The starting design is an antibody Fv modelled against an IDEAL domain-containing protein from Bacillales. It sits mainly on a helical stretch near the C-terminus of the target sequence, which may represent a single domain of the protein. All structures and outcomes described here are computed, and none has been tested experimentally.

Target: MRKEKRGDRVVTMEDVIRAYKCRDPEERIPVLRLELDYELALLYEAMRSQNYIQKQKCLQRLWELRRELLMLEEL

Starting design: VH: QVQLQQWGAGLLKPSETLSLTCAVYGGSISGHFWSWIRQPPGKGLEWIGEINYTGLKAYNPSLKSRVTMSVDTSKNQFSLKVSSVTAADTAVYFCARDSLGDDGKAVWGKGTTVTVSS VL: QSVLTQPPSASGTPGQRVSISCSGSSSNIGIDGVWWYQQLPGTAPKLLIFLNNYRPSGVPDRFSGSKSGTSASLAISGLRSEDEADYYCAAMDDSLIAWVFGTGTKVTVL

Backbone model:
Amino acid sequence: MRKEKRGDRVVTMEDVIRAYKCRDPEERIPVLRLELDYELALLYEAMRSQNYIQKQKCLQRLWELRRELLMLEEL
Amino acid sequence: QVQLQQWGAGLLKPSETLSLTCAVYGGSISGHFWSWIRQPPGKGLEWIGEINYTGLKAYNPSLKSRVTMSVDTSKNQFSLKVSSVTAADTAVYFCARDSLGDDGKAVWGKGTTVTVSS
Amino acid sequence: QSVLTQPPSASGTPGQRVSISCSGSSSNIGIDGVWWYQQLPGTAPKLLIFLNNYRPSGVPDRFSGSKSGTSASLAISGLRSEDEADYYCAAMDDSLIAWVFGTGTKVTVL
């Protein structure tokens, strides 16, 4: 079983793979959650103003952020 | 307006590696997931996998052992390799953006016909 | 892996309404909903509907979508000869972390 992240980081094969990518899941997930909150606020404003174009953009962005979160949580 | 241009070798022998590249014009590869989809002659669509600008990826479980995708953000390109090809890999291969862009439109490449000879 | 199930064909006369069903599961359509694609002969698929019932820019409103539980439907009202094409549903399957396509429906305009 691969080691999970803790205060004292232990390097595993999964850590090597993650380091090869542009972003670490531990660092990306909190930023992703903030991006989700931001897009939800934009969606709310688009719905209030009946801005259909902005509503569609927000829905697509929220769906993509949810996809990324799902994939990162499976690592 | 975003457009996708795809290329790669269209005729392969069994056991070779299929290698395709898709370039993004009029937009950035960042902020989206990008897919490869294939369609054997006279058959339906089969999703191969997807990748985003950070290299995060997912593959069709039935193909995962033979598939590798990569992204090159400096060239605004993403690529597909399928190893150990057989006649079953003969298909039209499409690249696509998974989501709509700022223009509210989906985007797909025109397709690359790949034939694996017997 | 998983495949969404569609009828192999559907037909109608010009001006009629044609509906295409798509049957999935609780791990795909039941969670993330459905996308619909039109494929004219010899061309790449074109997105008609995303997230059950939203139309991308440029898709006419005679194309509409709906979802009920783990099944979905695409409706084409005011059927036109240019609607003769293959139609595919698609969904993200959360358990597989993979896109799955439907089996395809050939629509014929009589």

Numbering is sequential along each chain and follows no antibody scheme. Binder residues carry the prefix VH or VL, and unprefixed residues belong to the target.

VL W35, VL L51, VL M92 and VL W99 gather around the target's W63, while VH F33 and VH L56 rest against E68 and M71. Salt bridges join VH E50 to R67, and both VL D32 and VL D94 to R66. This design is the first lead.

## Round 1: VL Y54V

VL Y54, in CDR-L2, lies against K55 and L59. With valine in its place, predicted affinity is essentially unchanged, and the starting design remains the current lead. The valine keeps L59 and exchanges K55 for Q56, suggesting that an aromatic ring is dispensable here.

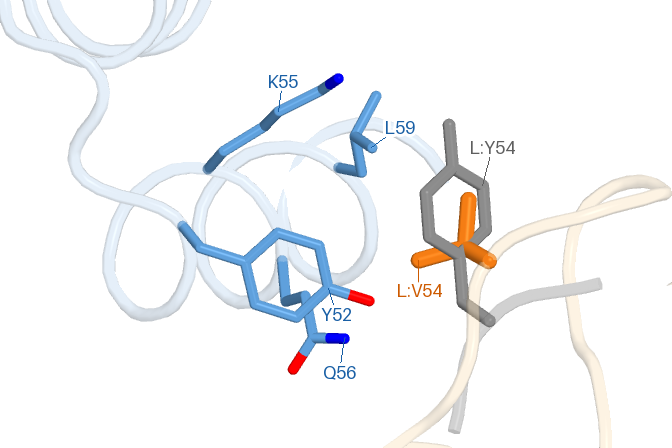
VL Y54V beside K55, Q56 and L59, with the old side chain in gray, the new one in orange and target residues in blue. Throughout, dashed lines are the polar contacts of just the one model drawn; the description keeps to bonds found in a majority of the models.

## Round 2: VH L56E

Glutamate replaces VH L56, a CDR-H2 leucine that contacts E68, M71 and L72. The variant ranks worse and is set aside. It cannot be placed reliably on the target, so its contacts are unknown, but a carboxylate would plausibly repel E68 and suit the two nonpolar neighbors poorly.

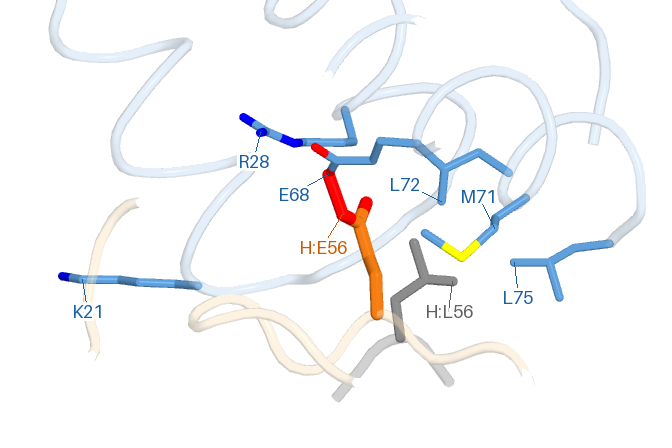
VH L56E with the target's E68, M71 and L72.

## Round 3: VH A58V

VH A58, also in CDR-H2, only grazes M71. Enlarging it to valine is disfavored by the calculation, and alanine stays. No dependable binding geometry emerges, so crowding by the branched side chain is only a conjecture.

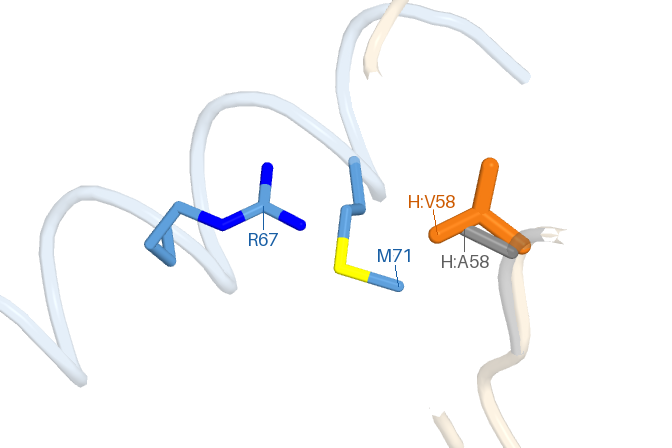
VH A58V near R67 and M71.

## Round 4: VL Y54I/M92F

Isoleucine replaces VL Y54 beside K55 and L59, and phenylalanine replaces VL M92, which contacts W63 and R67 from CDR-L3. The modelled interface improves, and both substitutions enter the current lead.

VL I54 now meets Q56, and VL F92 lies against R67. Elsewhere, VH D98 gains a salt bridge to R67 and VL D32 a hydrogen bond to W63, while VL F50 loses Q56. The phenyl ring may help position R67 between its acidic partners, although neither substitution is tested alone.

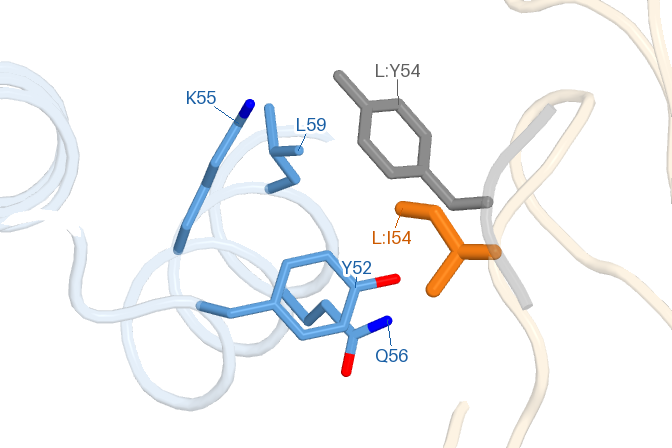
VL Y54I alongside K55, Q56 and L59.

## Round 5: VH T54Y/D102E

VH T54 in CDR-H2 contacts C22, and VH D102 in CDR-H3 scarcely reaches K57. With tyrosine and glutamate at these respective positions, the design is expected to be a stronger binder and becomes the current lead.

VH Y54 rests on R28 and E68 and hydrogen-bonds to the latter. VH E102 forms salt bridges with K57 and R61, and VH Y53 now contacts Y20 and hydrogen-bonds to its backbone. Both new side chains probably benefit from longer reach, but their contributions cannot be separated.

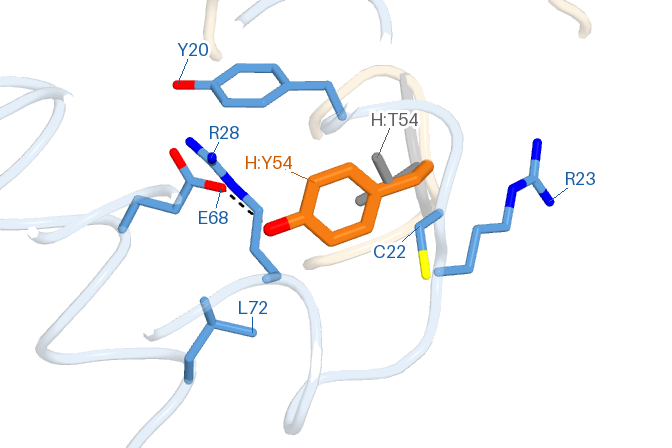
VH T54Y among Y20, C22, R28 and E68.

## Round 6: VH F33Y/Y54T

VH F33 in CDR-H1, which contacts E68 and M71 and makes a backbone hydrogen bond with E64, becomes tyrosine. VH Y54, the partner of R28 and E68, reverts to threonine. Predicted affinity is much lower, and neither change is kept.

VH Y33 lies against E64, R67 and M71, while VH T54 only brushes C22. The hydrogen bond from VH Y53 to Y20 also disappears. Losing E68 from both substituted positions is a likely cost.

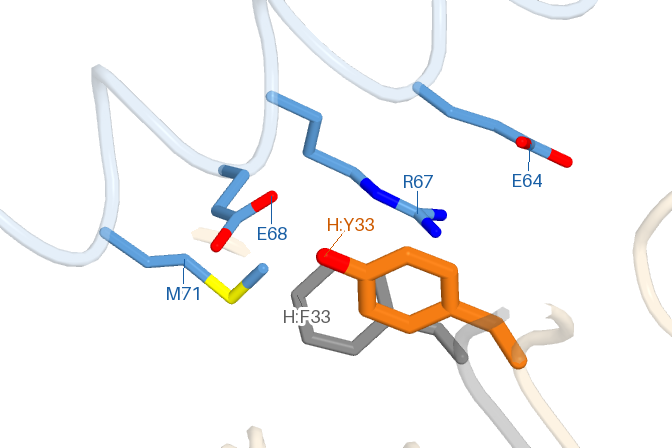
VH F33Y with E64, R67, E68 and M71.

## Round 7: VH L100V

In the current lead, VH L100 of CDR-H3 makes only marginal contact with Q60. Shortened to valine, it gives a design that ranks better, and the substitution is carried forward. Contact with Q60 remains marginal, and VH Y54 no longer rests on R28. These contacts do not explain the gain.

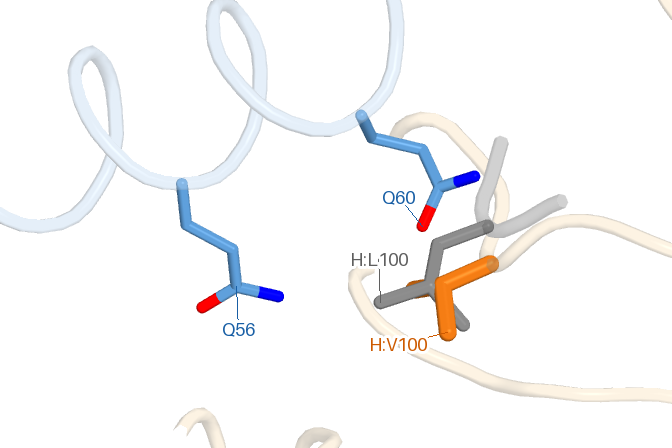
VH L100V near Q56 and Q60.

## Round 8: VH L56F/VL F50V

Phenylalanine replaces VH L56 against E68, M71 and L72, and valine replaces the framework residue VL F50 against Q60. The modelled interface deteriorates sharply, so the current lead stands.

VL V50 still reaches Q60, but VH F56 exchanges M71 for R28. VH Y54 loses its hold on E68, and VH S99 loses Q60. The bulkier ring may displace the nearby tyrosine, though the framework change could also contribute.

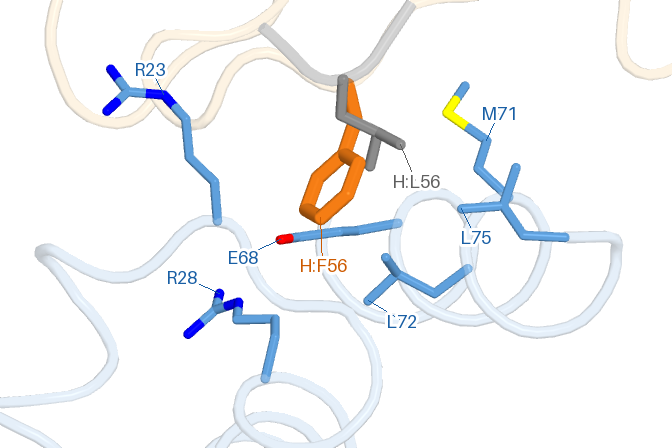
VH L56F amid R28, E68, M71 and L72.

## Round 9: VL D32E

VL D32 in CDR-L1 forms a salt bridge with R66 and both lies against and hydrogen-bonds to W63. Lengthening it to glutamate lowers predicted affinity, and aspartate is retained.

Both polar interactions survive and VL I97 gains L70, but the close fit of the acidic residue against W63 is lost. Side-chain length therefore seems to matter here even when charge is preserved.

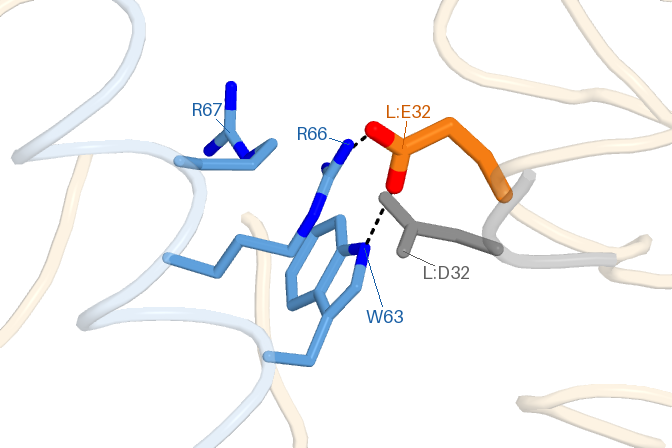
VL D32E beside W63, R66 and R67.

## Round 10: VH D98A/VL F92I

Two partners of R67 change together: VH D98 in CDR-H3, which forms a salt bridge with it, becomes alanine, and VL F92, which lies against it, becomes isoleucine. The calculation strongly disfavors the pair, and it is dropped.

VL I92 contacts W63 and R67, whereas VH A98 merely skims W63. The salt bridge from VH E102 to K57 is lost as well. Reduced charge pairing probably outweighs the contacts gained with Q60, L70 and M71, although removal of the ring may share the blame.

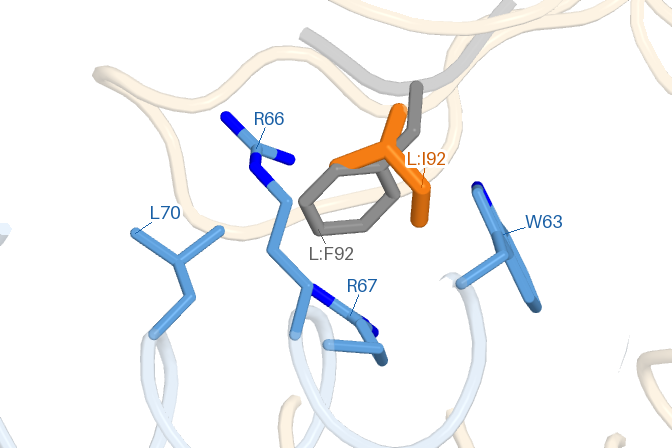
VL F92I with W63, R66, R67 and L70.

## Round 11: VH Y54Q/VL F92Y

Glutamine replaces VH Y54, which hydrogen-bonds to E68, and tyrosine replaces VL F92 beside R67. The result is expected to be a weaker binder and is not adopted.

VL Y92 keeps R67, but VH Q54 has only glancing contact with E68 and its surroundings. VH S99 moves its hydrogen bond from E64 to Q60. As in round 6, the decline accompanies loss of the tyrosine at E68, a plausible cause that neither round isolates.

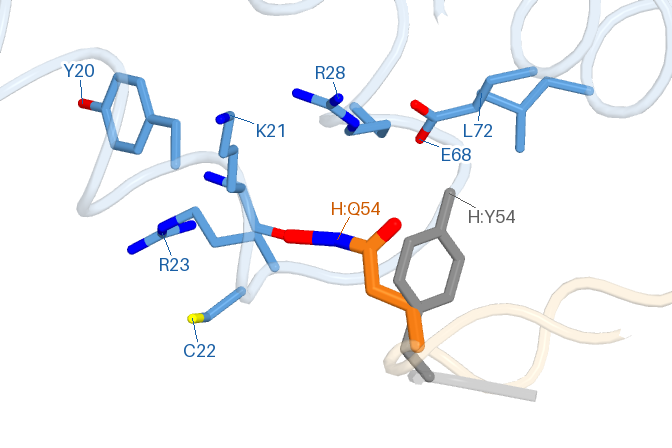
VH Y54Q near C22, R23, R28 and E68.

## Round 12: VH E50R/VL D32I

VH E50 in CDR-H2, a salt-bridge partner of R67, becomes arginine, while VL D32, which engages W63 and R66, becomes isoleucine. This design ranks far worse, leaving the current lead in place.

Its position on the target is too uncertain to assign contacts. Removing two acids that pair with arginines, and placing a positive charge near R67, probably spoils the electrostatic match.

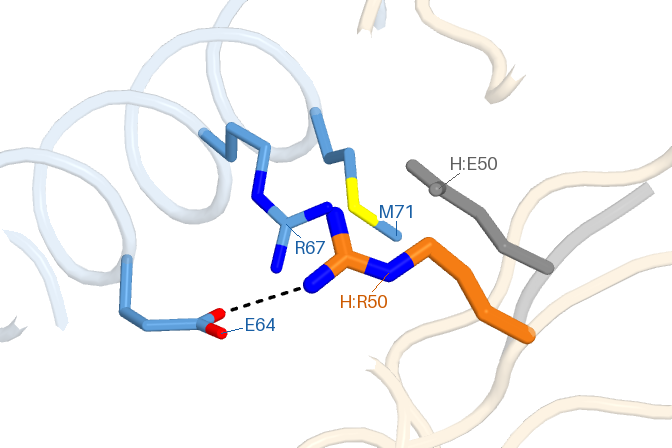
VH E50R with E64, R67 and M71.

## Round 13: VL I31G/D32W

In CDR-L1, glycine replaces VL I31, which lightly touches R66, and tryptophan replaces VL D32 at W63 and R66. The modelled interface deteriorates, and both substitutions are discarded.

VL G31 makes no persistent contact. VL W32 spreads over W63, R66 and R67 without the former hydrogen bond or salt bridge, and VL D94 also loses its bridge to R66. Broader contact apparently does not compensate for the lost charge pairing.

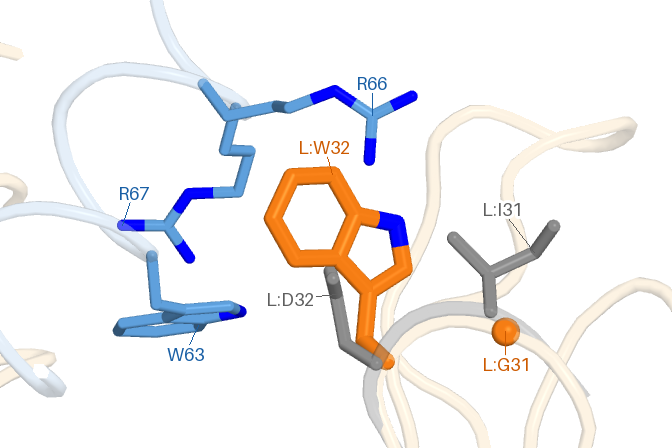
VL I31G/D32W beside W63, R66 and R67.

## Round 14: VH F33T/L56W

VH F33 and VH L56 share E68 and M71, and the leucine also reaches L72. Changing them to threonine and tryptophan, respectively, gives far lower predicted affinity, so the current lead is unchanged.

VH T33 has no lasting contact with the target, and VH W56 meets P25, L72 and L75. VH Y54 hydrogen-bonds to R28 in place of E68, and VH E102 loses its bridge to K57. Withdrawal of both substituted positions from E68 and M71 is a likely explanation.

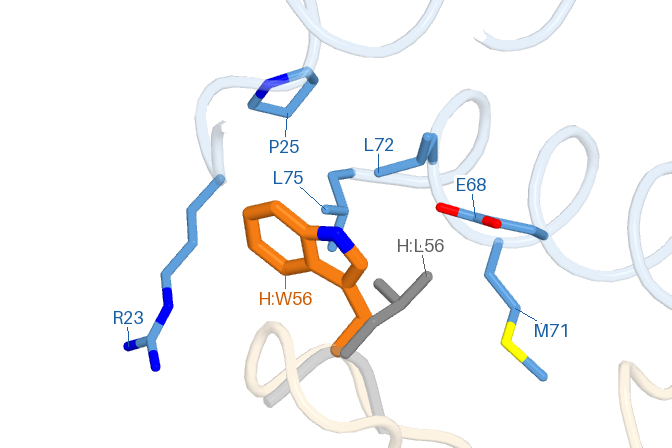
VH L56W among P25, E68, M71, L72 and L75.

## Round 15: VH L56F/G104N

Phenylalanine again replaces VH L56 at E68, M71 and L72, now with asparagine at VH G104, a CDR-H3 position without stable target contact. The combination is heavily disfavored by the calculation and is not retained.

VH N104 remains unengaged, while VH F56 trades M71 for L75 and VH Y54 loses its hydrogen bond to E68. Every aromatic replacement of VH L56 gives up M71 and coincides with loss of that bond. This suggests a poor fit for rings, though each comes with a second substitution.

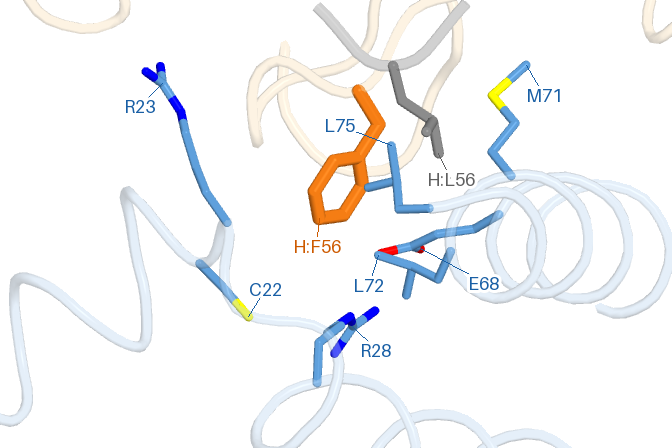
VH L56F with E68, M71, L72 and L75.

## The resulting design

The best design overall is the lead from round 7, carrying VH T54Y/L100V/D102E and VL Y54I/M92F. It ranks far better than the start, and its interface is predicted with moderate confidence.

Final design: VH: QVQLQQWGAGLLKPSETLSLTCAVYGGSISGHFWSWIRQPPGKGLEWIGEINYYGLKAYNPSLKSRVTMSVDTSKNQFSLKVSSVTAADTAVYFCARDSVGEDGKAVWGKGTTVTVSS VL: QSVLTQPPSASGTPGQRVSISCSGSSSNIGIDGVWWYQQLPGTAPKLLIFLNNIRPSGVPDRFSGSKSGTSASLAISGLRSEDEADYYCAAFDDSLIAWVFGTGTKVTVL

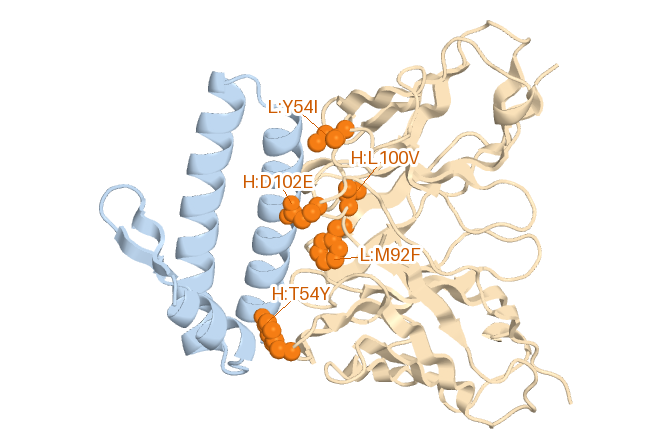
The final complex, with the target in pale blue, the binder in pale orange and side chains that differ from the start as orange spheres.

## What the target wants from a binder

The predictions favor acidic side chains opposite the target's basic ones: VH E50 and VH D98 at R67, VL D32 and VL D94 at R66, and VH E102 at K57. Reach appears to matter, since aspartate is preferred at VL 32 while glutamate makes the bridge at VH 102.

They also favor nonpolar cover for W63 from VL W35, VL L51 and VL W99, which are never varied, with phenylalanine at VL 92 against R67. Around E68 and M71, the best-ranked arrangement combines phenylalanine at VH 33, a hydrogen-bonding tyrosine at VH 54 and leucine at VH 56. Valine is preferred to leucine at VH 100, and VL 54 tolerates branched aliphatic residues.

The calculation argues against removing or reversing the acidic charges, placing glutamate or an aromatic ring at VH 56, enlarging VH A58 to valine, and replacing the rings at VH 33 or VH 54 with smaller polar groups. Preferences drawn from paired substitutions remain less certain than those tested singly.